# Designing a minibinder for a GntR-type helix-turn-helix protein

The target is an HTH gntR-type domain-containing protein from Eubacteriales, possibly just one domain of it. The site combines its N-terminal segment with the largely nonpolar end of a helix and the following loop, flanked by charged side chains.

Target sequence: MIALDFQSRVPIYEQLVNGIIRLRILGVLTPDEQLPAVRSLAVTLAINPNTVQKAYQLLEEQQIIYSLPGKGSFIKPLENQKLLEMKETSERLKKAAVNAFEKGLPLGESLQIIHEAYERGMKYD

Starting binder, 68 residues: SLEEAEEAYEEAEREWREARDEYKEAYKENPGDHKKLEQYLEKVEAKRSAYLRPESLYERAEREAAAQ

Folding the sequences together gives this model.
């Protein structure tokens, strides 16, 4: 279910982690869905099993997946879909803020823009 | 009308589900075609965003209020 870009400068294990998170957010991977075994996925993607194992360990540390001894790894259910969506929305806002800083937009103007956007939404909600 | 809003909501959900299924089929057929798979995921993102847009949420809230 994960596509790798071998020409990217992003490490393969990081591409796996981000790819699985993205598929979970988009609803392609569903709660309690079993992920492929480490060796099976490594064969499918033509990569080192240790790289897949590292990605699965990171996903478990971030509570995106859980493991059952002797059974495998599974997508961890979120009790509230809204929390996952709010996390994604927060990351998008963070990325926009970093870009604004890099382009030289003053903090005060950034805050005013956010404030005005929220005011507009409240008027139409 | 409320019926038209409900049908639009159901259509958006269906389109999002169909886009997810299309990605799964594309991956099964060619898991190495990174560019093509990315195009399918961009479609999934677009359909999810359309399903979650504020007008859709407003229409659902209105329908729930009318049902009470």
């Amino acid at each position: 279910m994960i596509a790798l870009d071998f020409q990217s400068r992003v490490p393969i294990y990081e591409q796996l982690v981000n790819g699985i998170i993205r598929l979970r957010i988009l609803g392609v991977l569903t709660p309690d869905e079993q992920l492929p075994a480490v060796r099976s996925l490594a064969v499918t993607l033509a990569i080192n099993p240790n790289t897949v194992q590292k990605a699965y360990q990171l996903l478990e540390e971030q509570q995106i997946i859980y493991s059952l001894p002797g059974k495998g790894s599974f997508i961890k259910p979120l009790e509230n879909q809204k929390l996952l969506e709010m996390k994604e929305t927060s990351e998008r806002l963070k990325k926009a803020a970093v870009n604004a800083f890099e382009k030289g937009l003053p903090l005060g103007e950034s805050l005013q823009i956010i404030h005005e956007a929220y005011e507009r939404g409240m008027k139409y909600d | 009308s409320l019926e038209e809003a409900e049908e639009a909501y159901e259509e958006a959900e269906r389109e999002w589900r169909e886009a997810r299924d299309e990605y799964k089929e594309a991956y099964k057929e060619n898991p190495g075609d990174h560019k093509k798979l990315e195009q399918y995921l961009e479609k999934v993102e677009a359909k999810r965003s359309a399903y979650l847009r504020p007008e859709s949420l407003y229409e659902r809230a209105e329908r729930e209020a009318a049902a009470q």

At the start, the binder's first helix hydrogen-bonds to the target backbone through W16, R20, Y23 and Y27. Its second helix covers target L23 and L26 and forms salt bridges with target R22, E85 and E88.

All structures and outcomes here come from computation, with no laboratory measurement behind them. Each mutant is compared with the parent sequence, meaning the best design so far. Residues belong to the binder unless marked as the target's.

## The first helix and its neighbours

What happens with Y27→F and P54→K?

Result: The mutant is predicted to bind more tightly and becomes the parent sequence. Y27 hydrogen-bonds to the backbone of target M1 and lies against target M1 and I2. F27 gives up that bond and rests on target M1, T44 and L45, a mostly nonpolar patch that may suit a ring without a hydroxyl. Position 54 makes no lasting contact in either form, though its share cannot be separated.

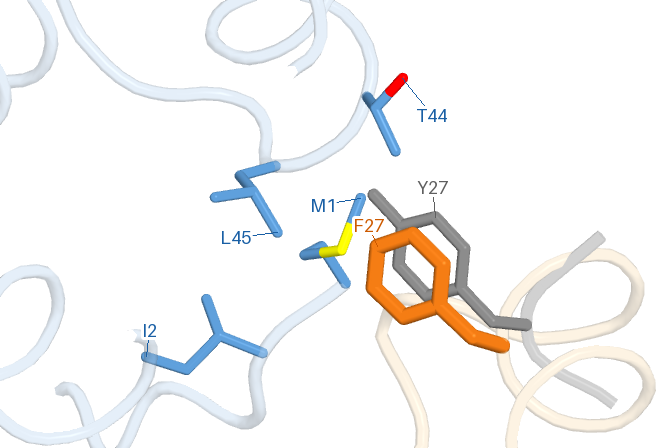
Y27→F beside target M1, I2, T44 and L45, with the old side chain gray, the new one orange and target residues blue. These views use one predicted model apiece and draw its polar contacts as dashes; some don't hold up in repeat predictions, and the text doesn't count them.

How do K24→R and L37→N fare?

Result: Predicted binding is about the same, so the parent sequence stays. R24 keeps lysine's packing and backbone hydrogen bond with target V28 and adds a salt bridge to target E33. Position 37 only grazes target A3 either way. New contacts from Y23 to target I2 and from H34 to target F6 bring no net gain.

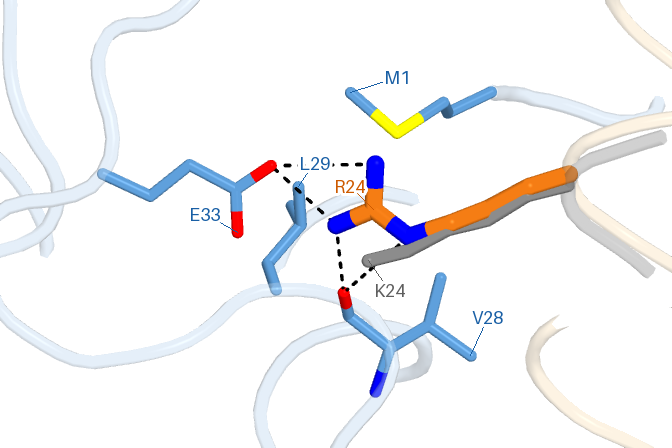
K24→R near target V28, L29 and E33.

What do K24→W and E45→Y do?

Result: This pair is predicted to bind far more weakly and is dropped. W24 lies against target V28 and L29 but loses the backbone hydrogen bond. On the second helix, Y45 still touches target L26 but lacks glutamate's salt bridges to target R22 and R92. Bulky rings may fit poorly where flexible polar side chains sit, though neither mutation is tested alone.

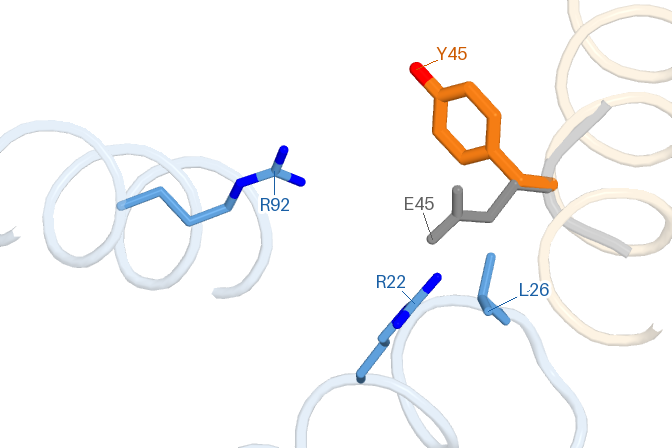
E45→Y near target R22, L26 and R92.

## Around the end of the target helix

What follows from R20→M with R48→I?

Result: Predicted binding is much weaker, and the parent sequence stands. In the parent, R20 hydrogen-bonds to the backbone of target G27, while R48 bonds to that of target I25 and pairs with target E85. Methionine and isoleucine side chains can do none of this, a plausible reason for the loss. The mutant cannot be placed reliably on the target, so its own contacts are unknown.

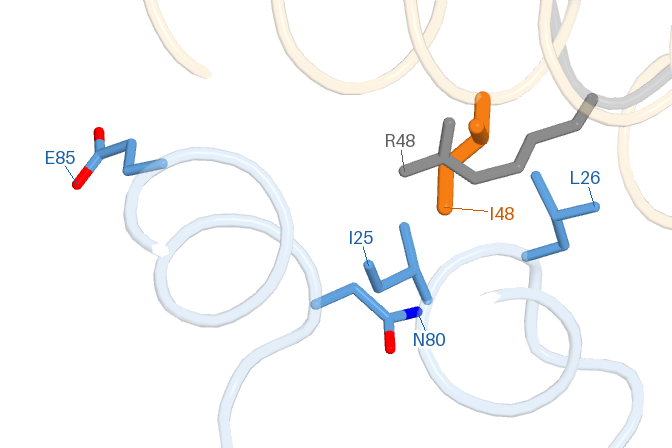
R48→I with target I25, L26, N80 and E85.

What about E42→I and R60→L?

Result: Modelled binding hardly changes, and neither mutation is kept. Position 42 only skims target R22 before and after, and L60 brushes target M122 where R60 has no regular partner. E45 loses its salt bridge to target R92 at no evident cost.

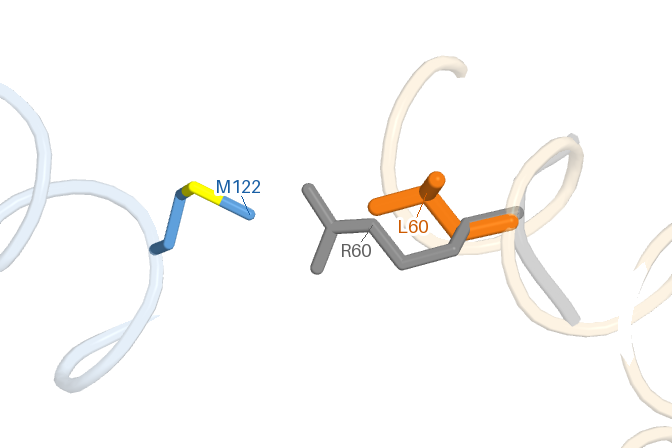
R60→L near target M122, with the old binder laid onto the new pose.

How does the binder respond to F27→I and R48→Y?

Result: It is predicted to bind more weakly, so both are set aside. I27 retains only a faint touch on target M1, leaving target T44 and L45. Y48 still covers target I25 and L26, but without arginine's hydrogen bond and salt bridge. The binder shifts: L41 gains target L26, while Y23 loses its packing on target M1, P31 leaves target T44 and E45 parts from target R92. Either mutation could be responsible.

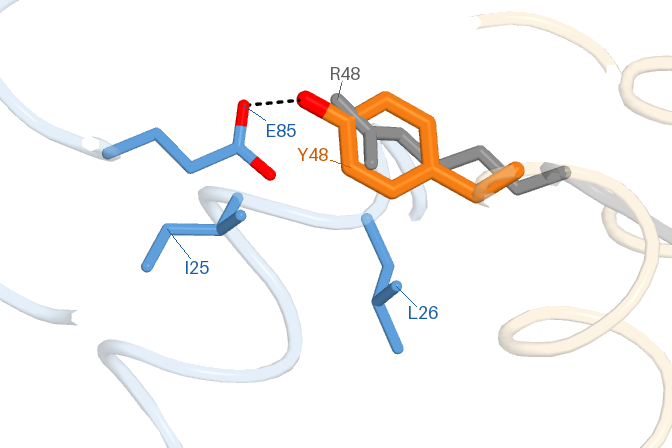
R48→Y beside target I25, L26 and E85.

## The target's loop and N-terminus

Where do K24→Q and R60→Q lead?

Result: The mutant is predicted to bind about as tightly as the parent sequence, which is retained. Q24 reproduces lysine's packing and backbone hydrogen bond at target V28, suggesting that a flexible hydrogen-bond donor serves here even without a charge. Position 60 stays out of regular contact.

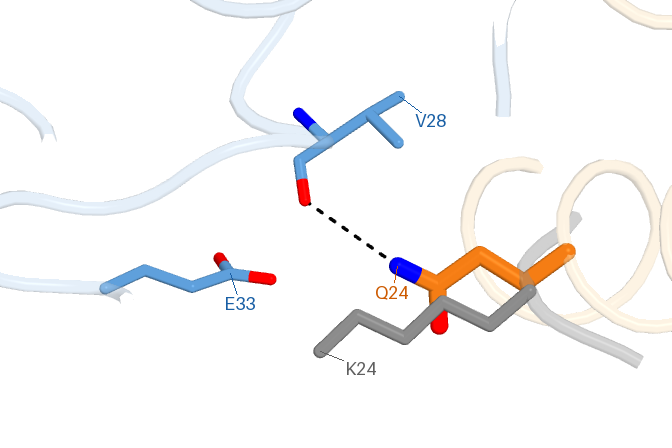
K24→Q near target V28 and E33.

What is the effect of F27→W with R60→L?

Result: Computed binding is essentially level, and the pair is not adopted. W27 keeps the contacts with target M1 and T44, trading target L45 for a hydrogen bond to the backbone of target I2. The patch thus seems to accept a larger aromatic ring. Neither residue at position 60 holds a contact.

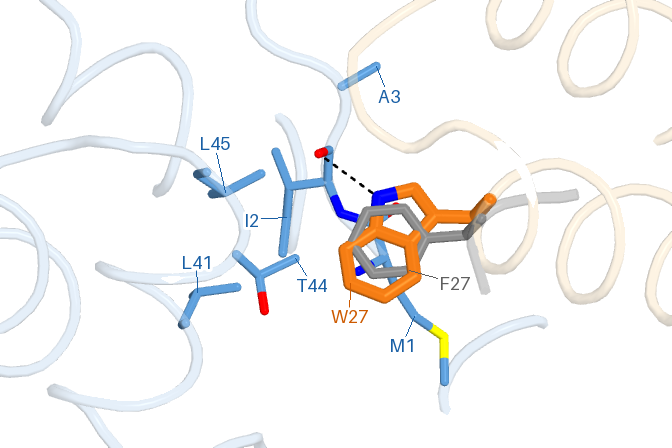
F27→W among target M1, I2, T44 and L45.

## The second helix and the contacts around it

What comes of E42→F and R48→N?

Result: The mutant is predicted to bind far more weakly and is discarded. The shorter N48 touches target L26 but no longer reaches target I25 or E85, and F42 loses a marginal contact with target R22. Elsewhere, Y23 stops packing against target M1, and F27 against target L45. Losing arginine's reach and charge is the likelier cause, though it is not isolated.

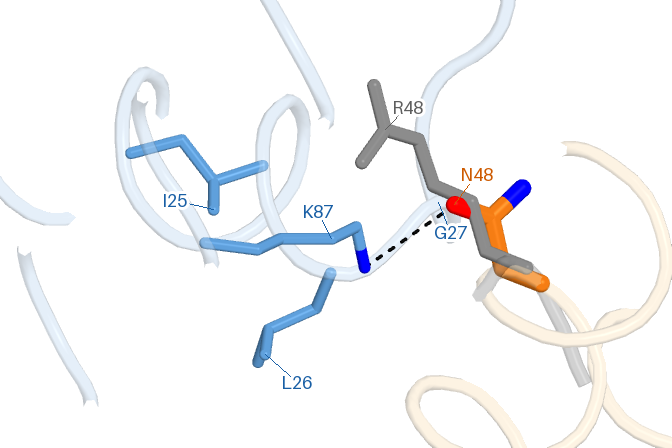
R48→N near target I25, L26, G27 and K87, with the old binder laid onto the new pose.

And L37→K together with E42→A?

Result: Predicted binding weakens sharply, leaving the parent sequence in place. Position 37 swaps a light touch on target A3 for one on target M1, and A42 loses glutamate's glancing contact with target R22. Packing also disappears between Y23 and target M1 and between P31 and target T44. The slight contacts at the mutated positions do not explain so large a drop.

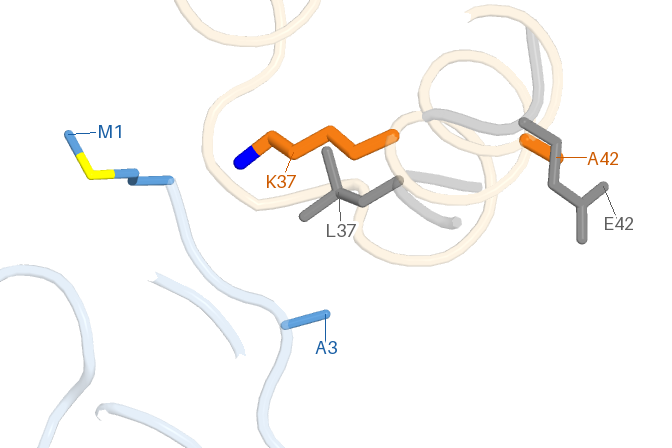
L37→K and E42→A, with target M1 and A3.

What happens when V44→W accompanies R48→Y?

Result: The binder is predicted to bind much more weakly, and neither mutation carries forward. In the parent, V44 and R48 both lie against target L26, with R48 also bonding to target I25 and E85. No dependable arrangement emerges for the mutant. Two large rings might crowd this spot while removing arginine's polar bonds.

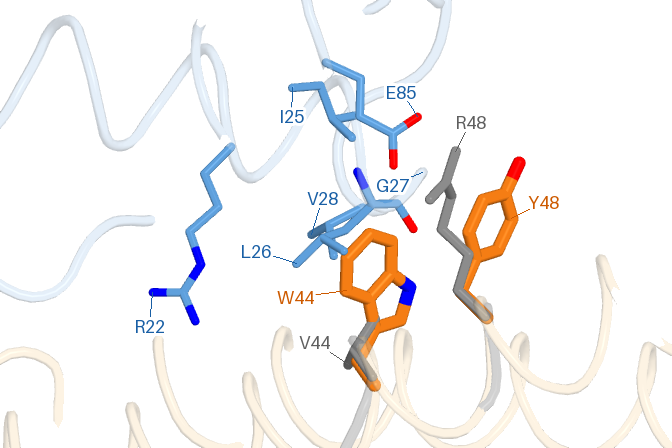
R48→Y and V44→W near target I25, L26 and E85, with the mutant laid onto the earlier design's pose.

How do E42→D and L57→I compare with the parent sequence?

Result: Predicted affinity is similar, so the parent remains. D42 forms a salt bridge with target R22, which E42 only approaches, and position 57 has no lasting contact either way. Since E38 and E45 already face that arginine, another acid may have little to add.

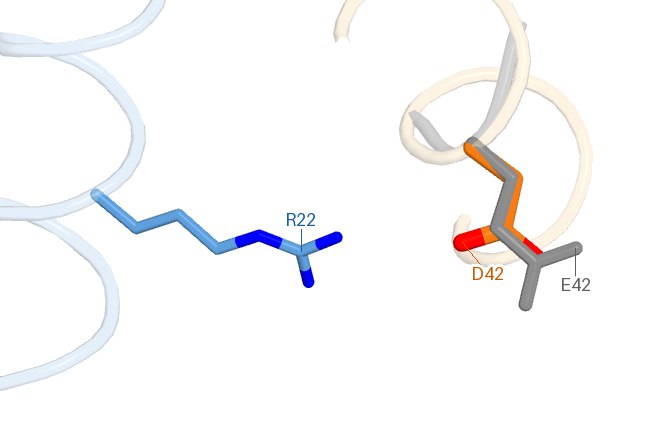
E42→D beside target R22.

What do F27→K and R48→S bring?

Result: This mutant is predicted to bind far more weakly and is not kept. K27 merely grazes target M1, leaving target T44 and L45. S48 just skims target L26, without the bonds to target I25 and E85. The binder shifts, R20 loses its hydrogen bond to target G27, and Y23 loses both its bond and its packing with target M1. Both ends of the interface appear to loosen together.

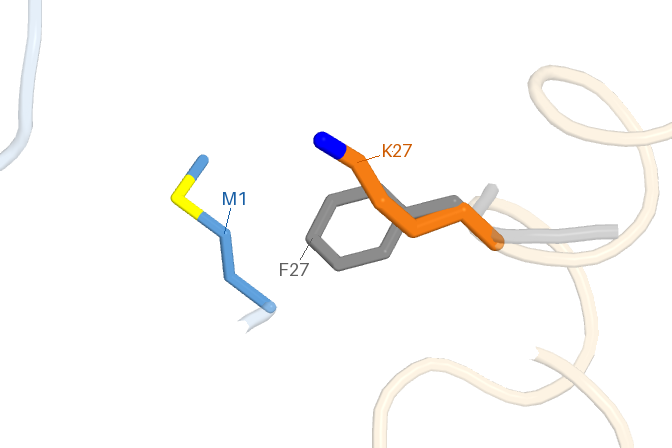
F27→K near target M1, with the old binder laid onto the new pose.

## Polar contacts across the site

What is the outcome of W16→Y and E45→Q?

Result: Little changes in predicted binding, and the parent sequence continues. Y16 preserves the hydrogen bond to the backbone of target L26, though not tryptophan's packing. Q45 stays against target L26 while losing the salt bridges to target R22 and R92, which suggests they are dispensable in this setting.

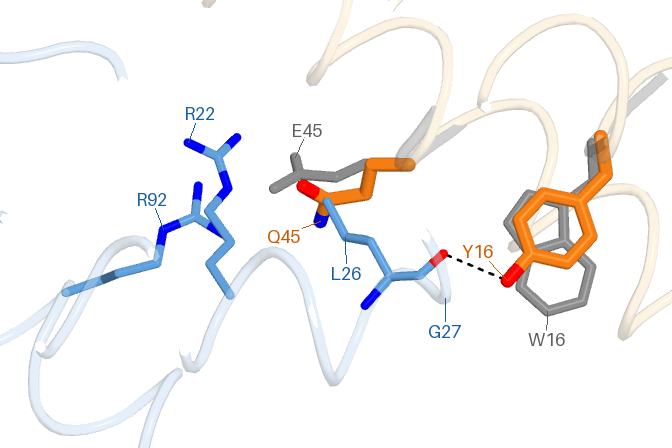
E45→Q and W16→Y near target R22, L26, G27 and R92.

How does H34→R with R60→K turn out?

Result: The mutant is predicted to bind more tightly, and both mutations enter the parent sequence. H34, early in the second helix, touches target A3 and L4 and hydrogen-bonds to the latter's backbone. R34 instead lies along target A3 and D5 and forms a salt bridge with that aspartate. This charge pairing probably explains the gain, as position 60 has no steady partner in either form, but the mutations are not tested separately.

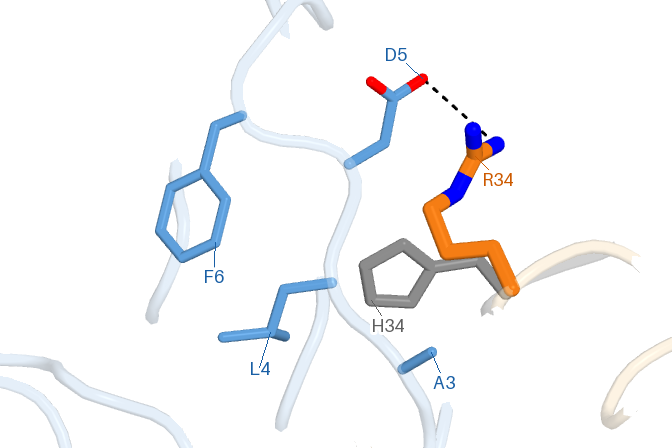
H34→R beside target A3, L4, D5 and F6.

What changes with Y23→T and E38→D?

Result: Predicted binding is far weaker, and the pair is rejected. Y23 spans target M1, L23 and V28 and hydrogen-bonds to the backbone of target M1, whereas the small T23 reaches only target V28. D38 loses the salt bridge to target R22 and just brushes target A3. F27 moves off target I2, T44 and L45 onto target L23. Both new side chains may simply be too short.

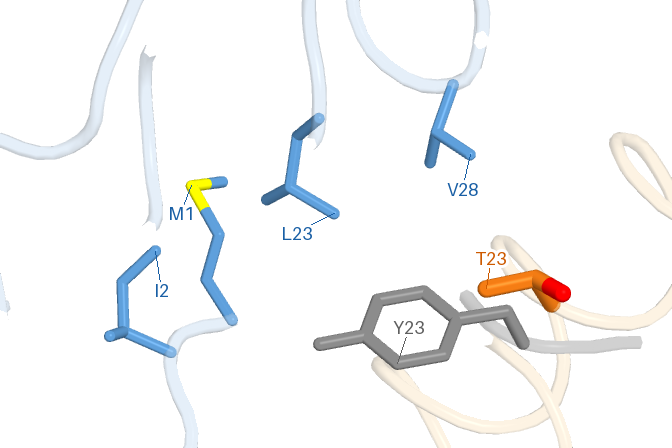
Y23→T among target M1, I2, L23 and V28.

## The whole interface

The best design carries Y27→F, P54→K, H34→R and R60→K. It is predicted to bind far more tightly than the start, with a confidently modelled interface.

Final sequence: SLEEAEEAYEEAEREWREARDEYKEAFKENPGDRKKLEQYLEKVEAKRSAYLRKESLYEKAEREAAAQ

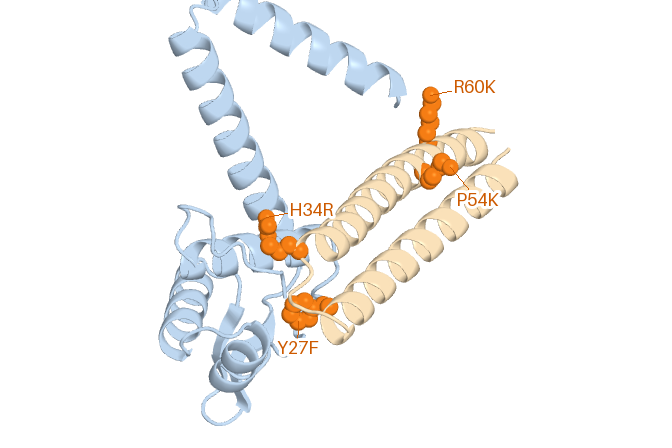
The final complex, with the target pale blue, the binder pale orange and side chains that differ from the start as orange spheres.

What does this target want from a binder?

The predictions favor aromatic rings against the target's N-terminus: tyrosine at 23, and phenylalanine or tryptophan at 27. They also favor arginine at 34, facing target D5, and arginines at 20 and 48 to bond with the backbone around the target helix's end. Between these, L41 and V44 cover target L23 and L26, and E38 pairs with target R22.

Some latitude appears at 24 (lysine, arginine or glutamine), 16 (tryptophan or tyrosine) and 45 (glutamate or glutamine), while 54, 57 and 60 lie largely outside the interface. Although every mutation comes paired with another, the predictions consistently disfavor replacing R48. They also argue against nonaromatic residues at 27, and against the combinations of bulky rings at 24 and 45, shorter side chains at 23 and 38, and lysine at 37 with alanine at 42.